Nanobody design against an ArnR1-like winged helix-turn-helix protein

This site asks a binder to cover nonpolar side chains and strand backbone while accommodating the acidic and basic residues around them. Burying such a mixed surface is costly unless its polar groups find partners to replace water. The target is an ArnR1-like winged helix-turn-helix domain-containing protein from a Candidatus Bathyarchaeota archaeon, and the binder is a nanobody.

Target sequence: MMSPRRSQLEIRLNILSAVRDGVDKPTRIMYAANMSWKPVQRILSHLVEQGLLEVRMNTESRQSKRLYVLTDKGANVIDYFEKAKEILSLEEVYAGD

Starting nanobody: QVQLQESGGGLVQAGGSLRLSCAASGTISGRNVMGWYRQAPGKEREFVATITSLGYTNYADSVKGRFTISRDNAKNTVYLQMNSLKPEDTAVYYCAVIPLNADSGVDVYFYWGQGTQVTVSS

Predicted complex (target, then binder):
């Protein structure tokens, strides 16, 4: 049995924050998240479906056809979590099961 | 593969309205994003609007408040209601489907329709 190293919420917030910081290409998101593609793709598809990211056509490059862009909802989630951590001095996000 | 059939384009006077439709057929499974892009003569294809299967929408700033995207998941059809049309909205409008397939690695296709011409005269 494997112990979780990062919570599901922490992983998603890390990916959202990377996109906020300008990491928009799928391969670069994979590298920034330090994860293989299949788990990252599952998280990205979920974040897009829930409206926290959007996917757009890359019209400025011939290499990648897909970019991920942070939505206002995604930005608000990051801001809420960062403010809560600062005020409450939380080390990690609560896991609700 | 996925095939996209667009309809609803045409010639309209500024201030008018058009409703575009795009039906997707073929093997579209699971989660996807449907949307519209447009391309004016001499310009790159640009984002107009997208909608997720859960109904979350995103719009280009130039169309916010004037265009409304919607979808019928049972029919695999996406719609674009275009109100208060301006001459600068003149373009070929392309339907797009973006699979959110976890099995695809980094290789992700946008499926495109053939485009439908929208011409807004002043």

All structures and binding effects here are computed, not measured, and may be mistaken. Numbering runs sequentially along each chain. Substituted residues always belong to the nanobody, and the partners they touch belong to the target. Each round builds on the best design so far and is compared with it.

Round 1 makes p.Leu54Gly in CDR2, where leucine rests against the target's helical Glu49. The variant is expected to be a much weaker binder and is dropped. No reliable bound arrangement emerges. In this background, the loop may depend on leucine's packing or tolerate glycine's flexibility poorly.

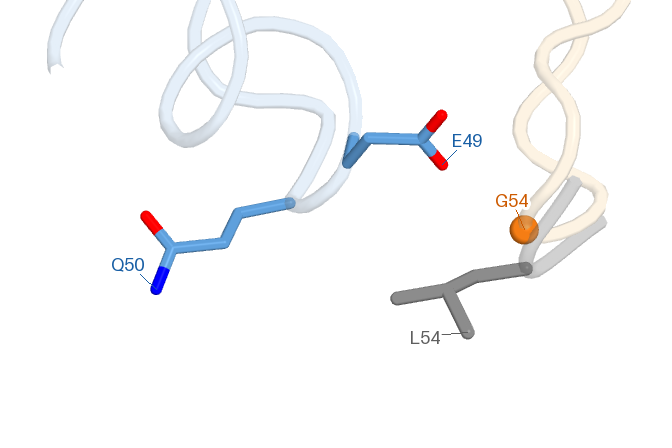
The p.Leu54Gly site beside target Glu49 and Gln50, with the old side chain in gray, the new one in orange and target residues in blue. Each close-up shows one of several predicted models, with close polar atoms joined by dashes; the text counts only contacts that most of the models share.

Round 2 combines p.Arg31Asn + p.Ile98Val + p.Gly105Ile. Arg31 in CDR1 forms a salt bridge with Glu49, while in CDR3 Ile98 contacts Val55 and Gly105 grazes Trp37. The set is predicted to be neutral and is not kept. Asn31 hydrogen bonds to Ser45, Val98 touches Val55 and Arg66, and Ile105 lies against Thr27 and Trp37. These contacts may offset the lost salt bridge.

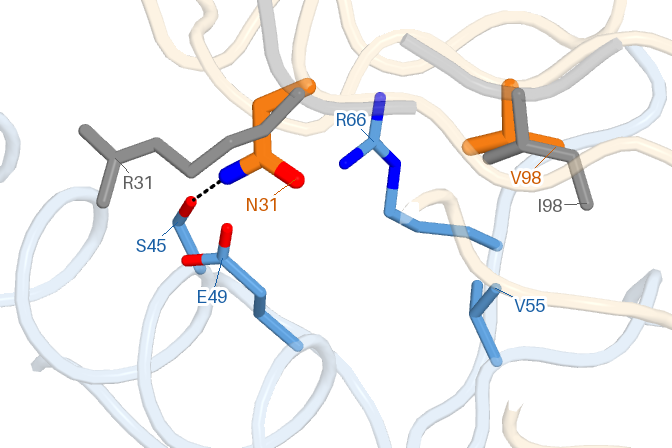
The p.Arg31Asn and p.Ile98Val sites with target Ser45, Glu49, Val55 and Arg66.

Round 3 tests p.Ile98Leu, changing the branching of the side chain that meets Val55 on the target strand. Performance in silico is about the same, so isoleucine stays. Leucine still reaches Val55, although hydrogen bonds from the binder's Ser53 and Pro99 disappear. Either aliphatic shape appears adequate here.

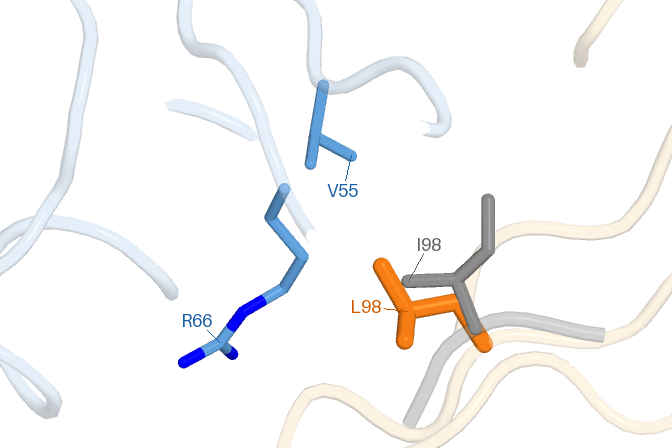
The p.Ile98Leu site with target Val55 and Arg66.

Round 4 introduces p.Arg31His + p.Val106Leu + p.Tyr109Phe. Arg31 pairs with Glu49, CDR3's Val106 contacts Thr27 and Trp37, and Tyr109 has no lasting partner. Predicted binding is essentially unchanged, and the starting design remains the reference. His31 hydrogen bonds to Glu49, Leu106 keeps the same neighbors, and Phe109 stays out of contact. A hydrogen bond can apparently stand in for the salt bridge in this combination.

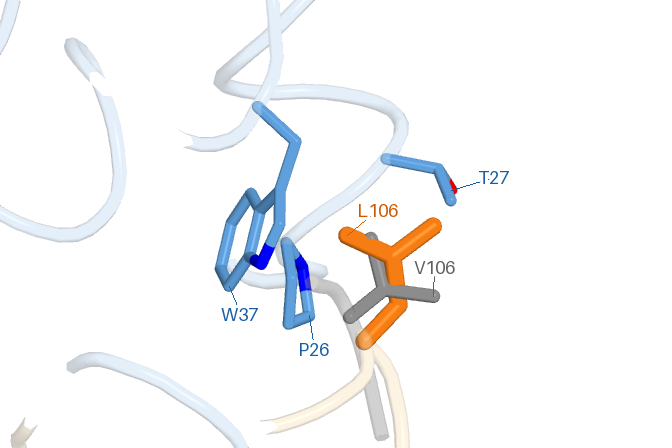
The p.Val106Leu site with target Pro26, Thr27 and Trp37.

Round 5 brings p.Thr50Asn + p.Ser104Gly. Thr50 in CDR2 only brushes Glu54, as Ser104 in CDR3 does Trp37. The pair is predicted to be beneficial and becomes the best design so far. Asn50 hydrogen bonds to Glu54 and the backbone of Val55, while Gly104 remains peripheral. The binder's Tyr37 and Arg45 gain contact with Thr59, and its Thr52 and Ser53 lose their bonds to Glu49. An amide that both donates and accepts hydrogen bonds suits a strand edge and plausibly explains the gain, though neither substitution is tested alone.

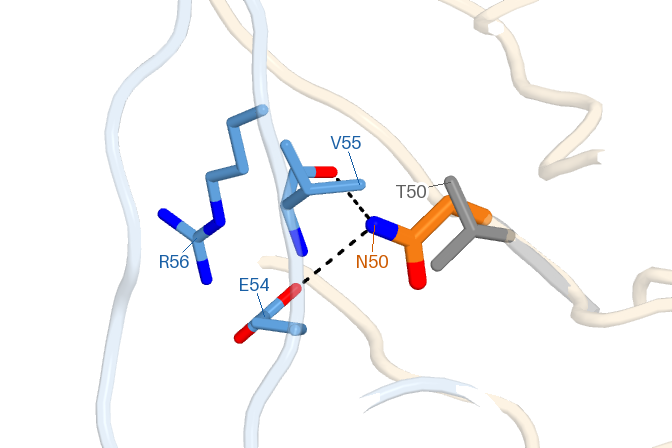
The p.Thr50Asn site with target Glu54, Val55 and Arg56.

Round 6 applies p.Val33Ile to a CDR1 residue seated against Val55. This design underperforms by a wide margin in silico and is discarded. Ile33 reaches Val48 as well as Val55, but the binder's Ile98 loses Arg56 and Met57, and its Arg45 loses a backbone bond to Thr59. The extra carbon probably crowds a close fit and disturbs packing along the strand.

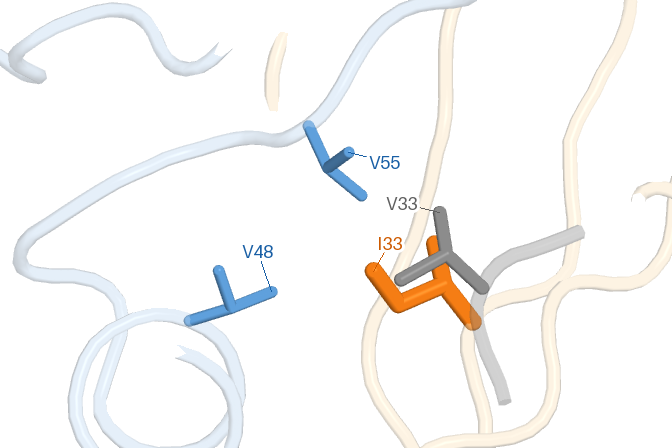
The p.Val33Ile site with target Val48 and Val55.

Round 7 pairs p.Tyr56Lys + p.Leu100Ile. Tyr56 in CDR2 covers Glu49, Gln50 and Gly51 and hydrogen bonds to Lys73. Leu100 in CDR3 contacts Val48 and Glu49, with a backbone bond to Ser45. A much weaker binder is expected, so neither is retained. Lys56 only skims Gly51, and Ile100 touches Ser45 and Val48 without the backbone bond. Lysine may be unwelcome near the target's Lys73, or isoleucine may fit the helix less well.

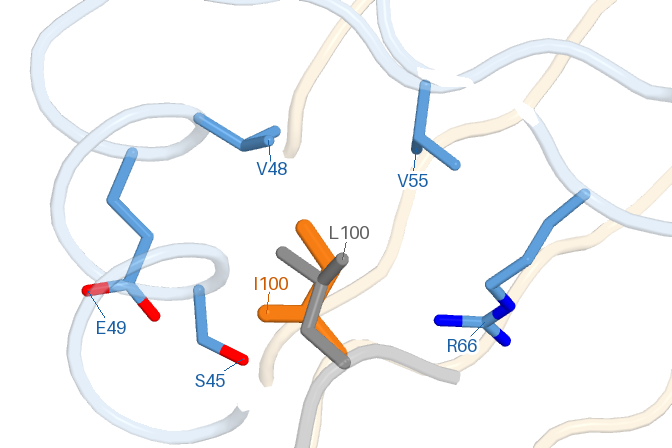
The p.Leu100Ile site with target Ser45, Val48, Glu49, Val55 and Arg66.

Round 8 alters CDR3 with p.Ala102Val + p.Val108Pro + p.Phe110Trp. Ala102 and Val108 lightly touch Gln41 and Arg66, respectively, and Phe110 lies against Met57, Ser64, Lys65 and Arg66. The combination is predicted to be deleterious and is set aside. Val102 meets His46 and Pro108 meets Arg66, but Trp110 loses Arg66, and the binder's Leu100 loses its bond to Ser45. Added bulk or proline's rigidity may reshape the loop unfavorably.

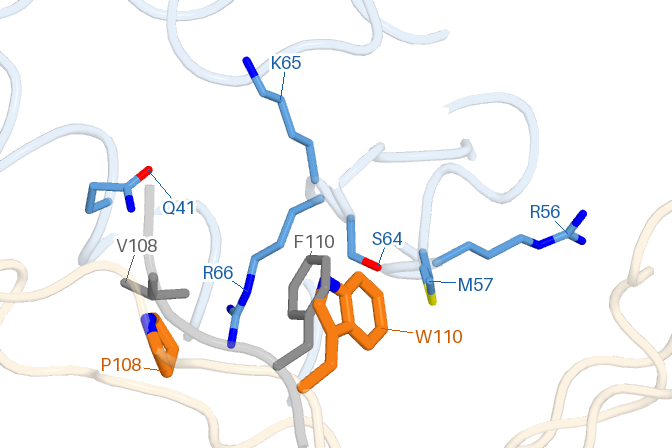
The p.Phe110Trp and p.Val108Pro sites with target Gln41, Met57, Ser64, Lys65 and Arg66.

Round 9 makes p.Thr52Arg + p.Asn58Ile + p.Gly105Leu. In CDR2, Thr52 contacts Val48 and Asn58 contacts Glu54, while the Gly105 backbone bonds to Trp37. The variant falls far behind in silico and is abandoned. The predicted complex is too uncertain to assign contacts. Larger side chains at these close approaches could obstruct docking, but no single cause can be identified.

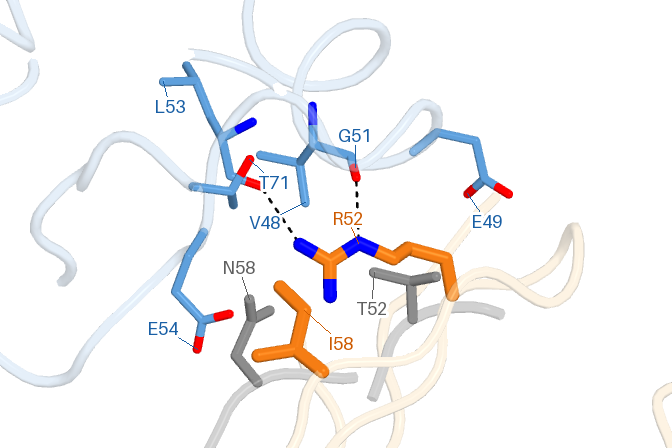
The p.Thr52Arg and p.Asn58Ile sites with target Val48, Glu49, Gly51 and Glu54.

Round 10 tries p.Tyr56Thr + p.Ile98Phe. Tyr56 spans Glu49 to Gly51 and bonds to Lys73, and Ile98 contacts Val55, Arg56, Met57 and Arg66. The result is expected to be a weaker binder and is not adopted. Thr56 bonds to the Glu49 backbone. Phe98 keeps only Val55 and Arg66, and the binder's Val33 loses Val55. The ring may be too bulky for a space that accepts aliphatic residues, although losing the tyrosine could also contribute.

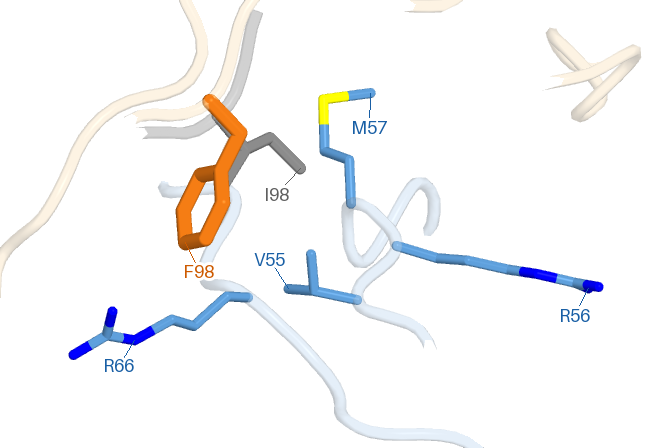
The p.Ile98Phe site with target Val55, Arg56, Met57 and Arg66.

Round 11 combines p.Gly105Ala + p.Val106Ile + p.Phe110Trp. Gly105 and Val106 both engage Trp37, the former through its backbone, and Phe110 sits against Met57 and the Ser64 to Arg66 stretch. This set underperforms in silico, leaving the round 5 design in place. Ala105 has no persistent contact, Ile106 merely grazes Arg66, and Trp110 contacts Arg56, Met57 and Arg66. Release of Trp37 may matter, as may the larger ring, which also features in round 8.

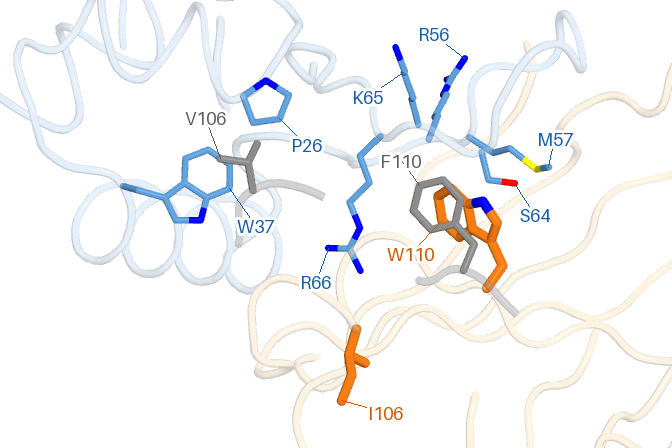
The p.Phe110Trp and p.Val106Ile sites with target Trp37, Arg56, Met57, Lys65 and Arg66.

Round 12 introduces p.Asn32His + p.Val106Asp. Asn32 in CDR1 has no regular partner, and Val106 rests on Trp37. The pair is predicted to be strongly deleterious and is dropped. His32 stays free, while Asp106 touches Pro26 and hydrogen bonds to Thr27 and the Arg66 backbone. However, the binder's Asn50 loses its bond to Glu54, and its Ile98 loses Arg56 and Met57. The new polar contacts seem to come at the expense of a better fit along the strand.

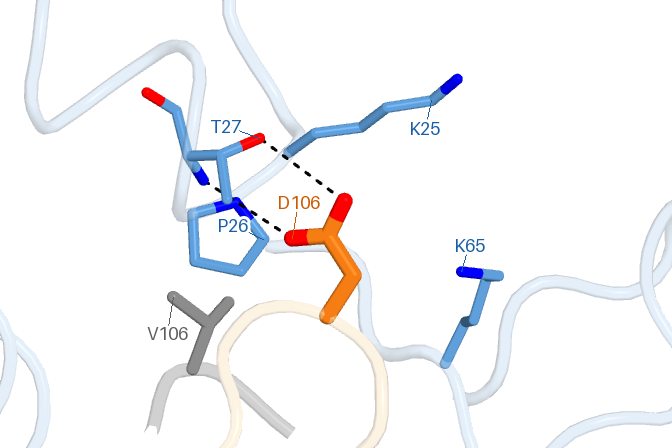
The p.Val106Asp site with target Lys25, Pro26, Thr27 and Lys65, with the old binder laid onto the new pose.

Round 13 tests p.Pro99Asp in CDR3, where the proline backbone hydrogen bonds to Arg66. The variant is expected to be a stronger binder and becomes the best design so far. Asp99 itself holds no steady contact, but the binder's Arg31 gains Ser45 and its Val106 gains Lys38, while Leu100 loses Glu49. The contacts do not clearly explain the improvement. A freer backbone or longer-range attraction to basic target residues may help.

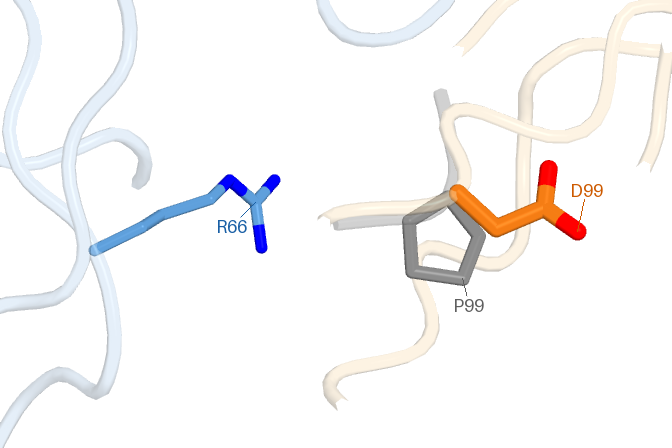
The p.Pro99Asp site with target Arg66.

Round 14 applies p.Tyr56Leu + p.Tyr111His. Tyr56 contacts Gln50 and Gly51 and bonds to Lys73, while Tyr111 in CDR3 brushes Met57. Predicted binding is far weaker, and both substitutions are set aside. The nanobody shifts on the target, with Leu56 against Glu49 and Gln50 and His111 out of contact. The contacts gained in round 13 vanish. Either tyrosine may help hold the orientation in this background.

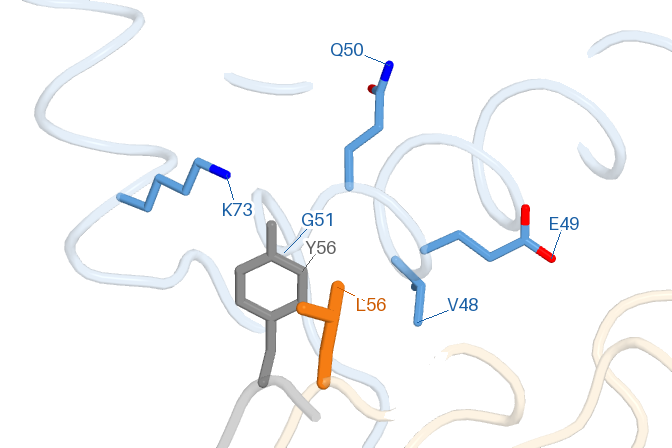
The p.Tyr56Leu site with target Val48, Glu49, Gln50, Gly51 and Lys73.

Round 15 brings together p.Leu54Gly + p.Tyr56Leu + p.Phe110Glu. Leu54 rests on Glu49, Tyr56 engages Gln50, Gly51 and Lys73, and Phe110 contacts Met57, Lys65 and Arg66. The combination outperforms the best design so far in silico and replaces it. Gly54 has no stable partner, and Leu56 only skims Val48 through Gly51. Glu110 keeps phenylalanine's neighbors and adds a salt bridge to Arg66, while the binder's Gly105 gains a backbone bond to Ser45. Charge pairing may compensate for the lighter CDR2 contact, but its contribution is not isolated. Both CDR2 substitutions appear in earlier losing designs, so their effects may depend on context.

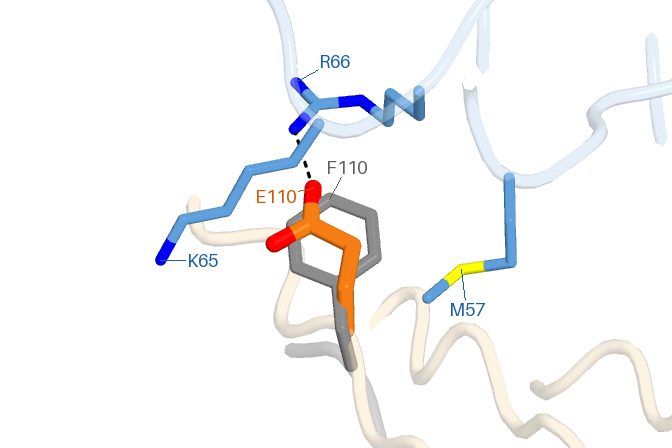
The p.Phe110Glu site with target Met57, Lys65 and Arg66.

Round 16 makes p.Arg31Glu + p.Gly104Tyr. Arg31 forms its salt bridge with Glu49, and Gly104 lightly touches Arg42, Ser45 and His46. The pair is predicted to be highly deleterious and is not kept. Glu31 puts negative charge beside Glu49, Tyr104 lies against Trp37, and the nanobody shifts, losing the bond from its Gly105 to Ser45. Repulsion is a likely cause, perhaps compounded by tyrosine's bulk.

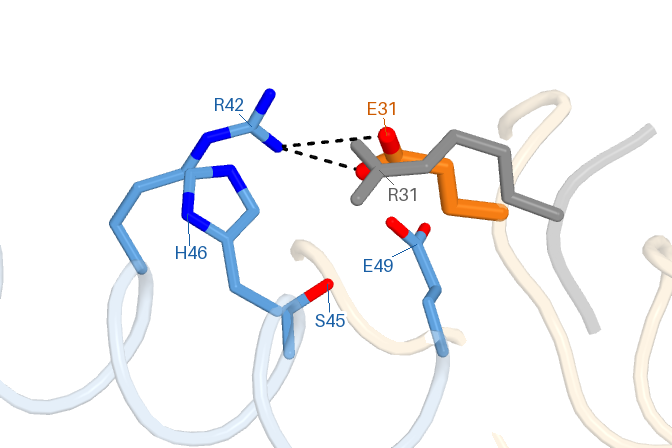
The p.Arg31Glu site with target Arg42, Ser45, His46 and Glu49.

The best design overall comes from round 15 and carries p.Thr50Asn + p.Leu54Gly + p.Tyr56Leu + p.Pro99Asp + p.Ser104Gly + p.Phe110Glu. It is expected to be a much stronger binder than the starting nanobody, and its interface is modelled with confidence.

Final nanobody: QVQLQESGGGLVQAGGSLRLSCAASGTISGRNVMGWYRQAPGKEREFVANITSGGLTNYADSVKGRFTISRDNAKNTVYLQMNSLKPEDTAVYYCAVIDLNADGGVDVYEYWGQGTQVTVSS

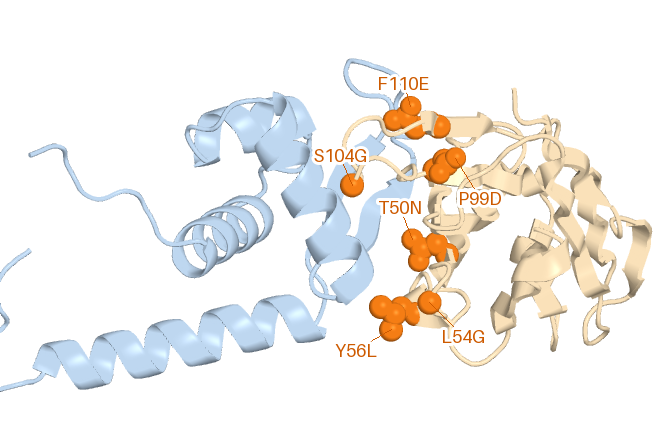
The whole final complex, with the target in pale blue, the binder in pale orange and side chains that differ from the start as orange spheres.

The predictions favor a binder that fits closely along the target strand from Glu54 to Met57. On the nanobody, this means valine at 33 and a medium aliphatic residue at 98 against Val55, plus asparagine at 50 to hydrogen bond with Glu54 and the strand backbone. Framework Tyr37 and Trp112 cover the target's Met57, while Phe47 meets its Arg56. Along the target helix, the favored arrangement has the binder's Leu100, Gly105 and Val106 in contact, with glycine at 104.

For charge, the predictions favor arginine or another hydrogen bond donor at binder position 31 near the target's Glu49, glutamate at 110 facing its Arg66, and aspartate at 99, whose benefit seems indirect. They argue against extra bulk at 33 and, less directly, against phenylalanine at 98, tryptophan at 110 and acidic residues at 31 or 106. Trimming positions 54 and 56 is supported only in the round 15 combination. New contacts at the rim appear to offer little when they loosen the fit on the strand.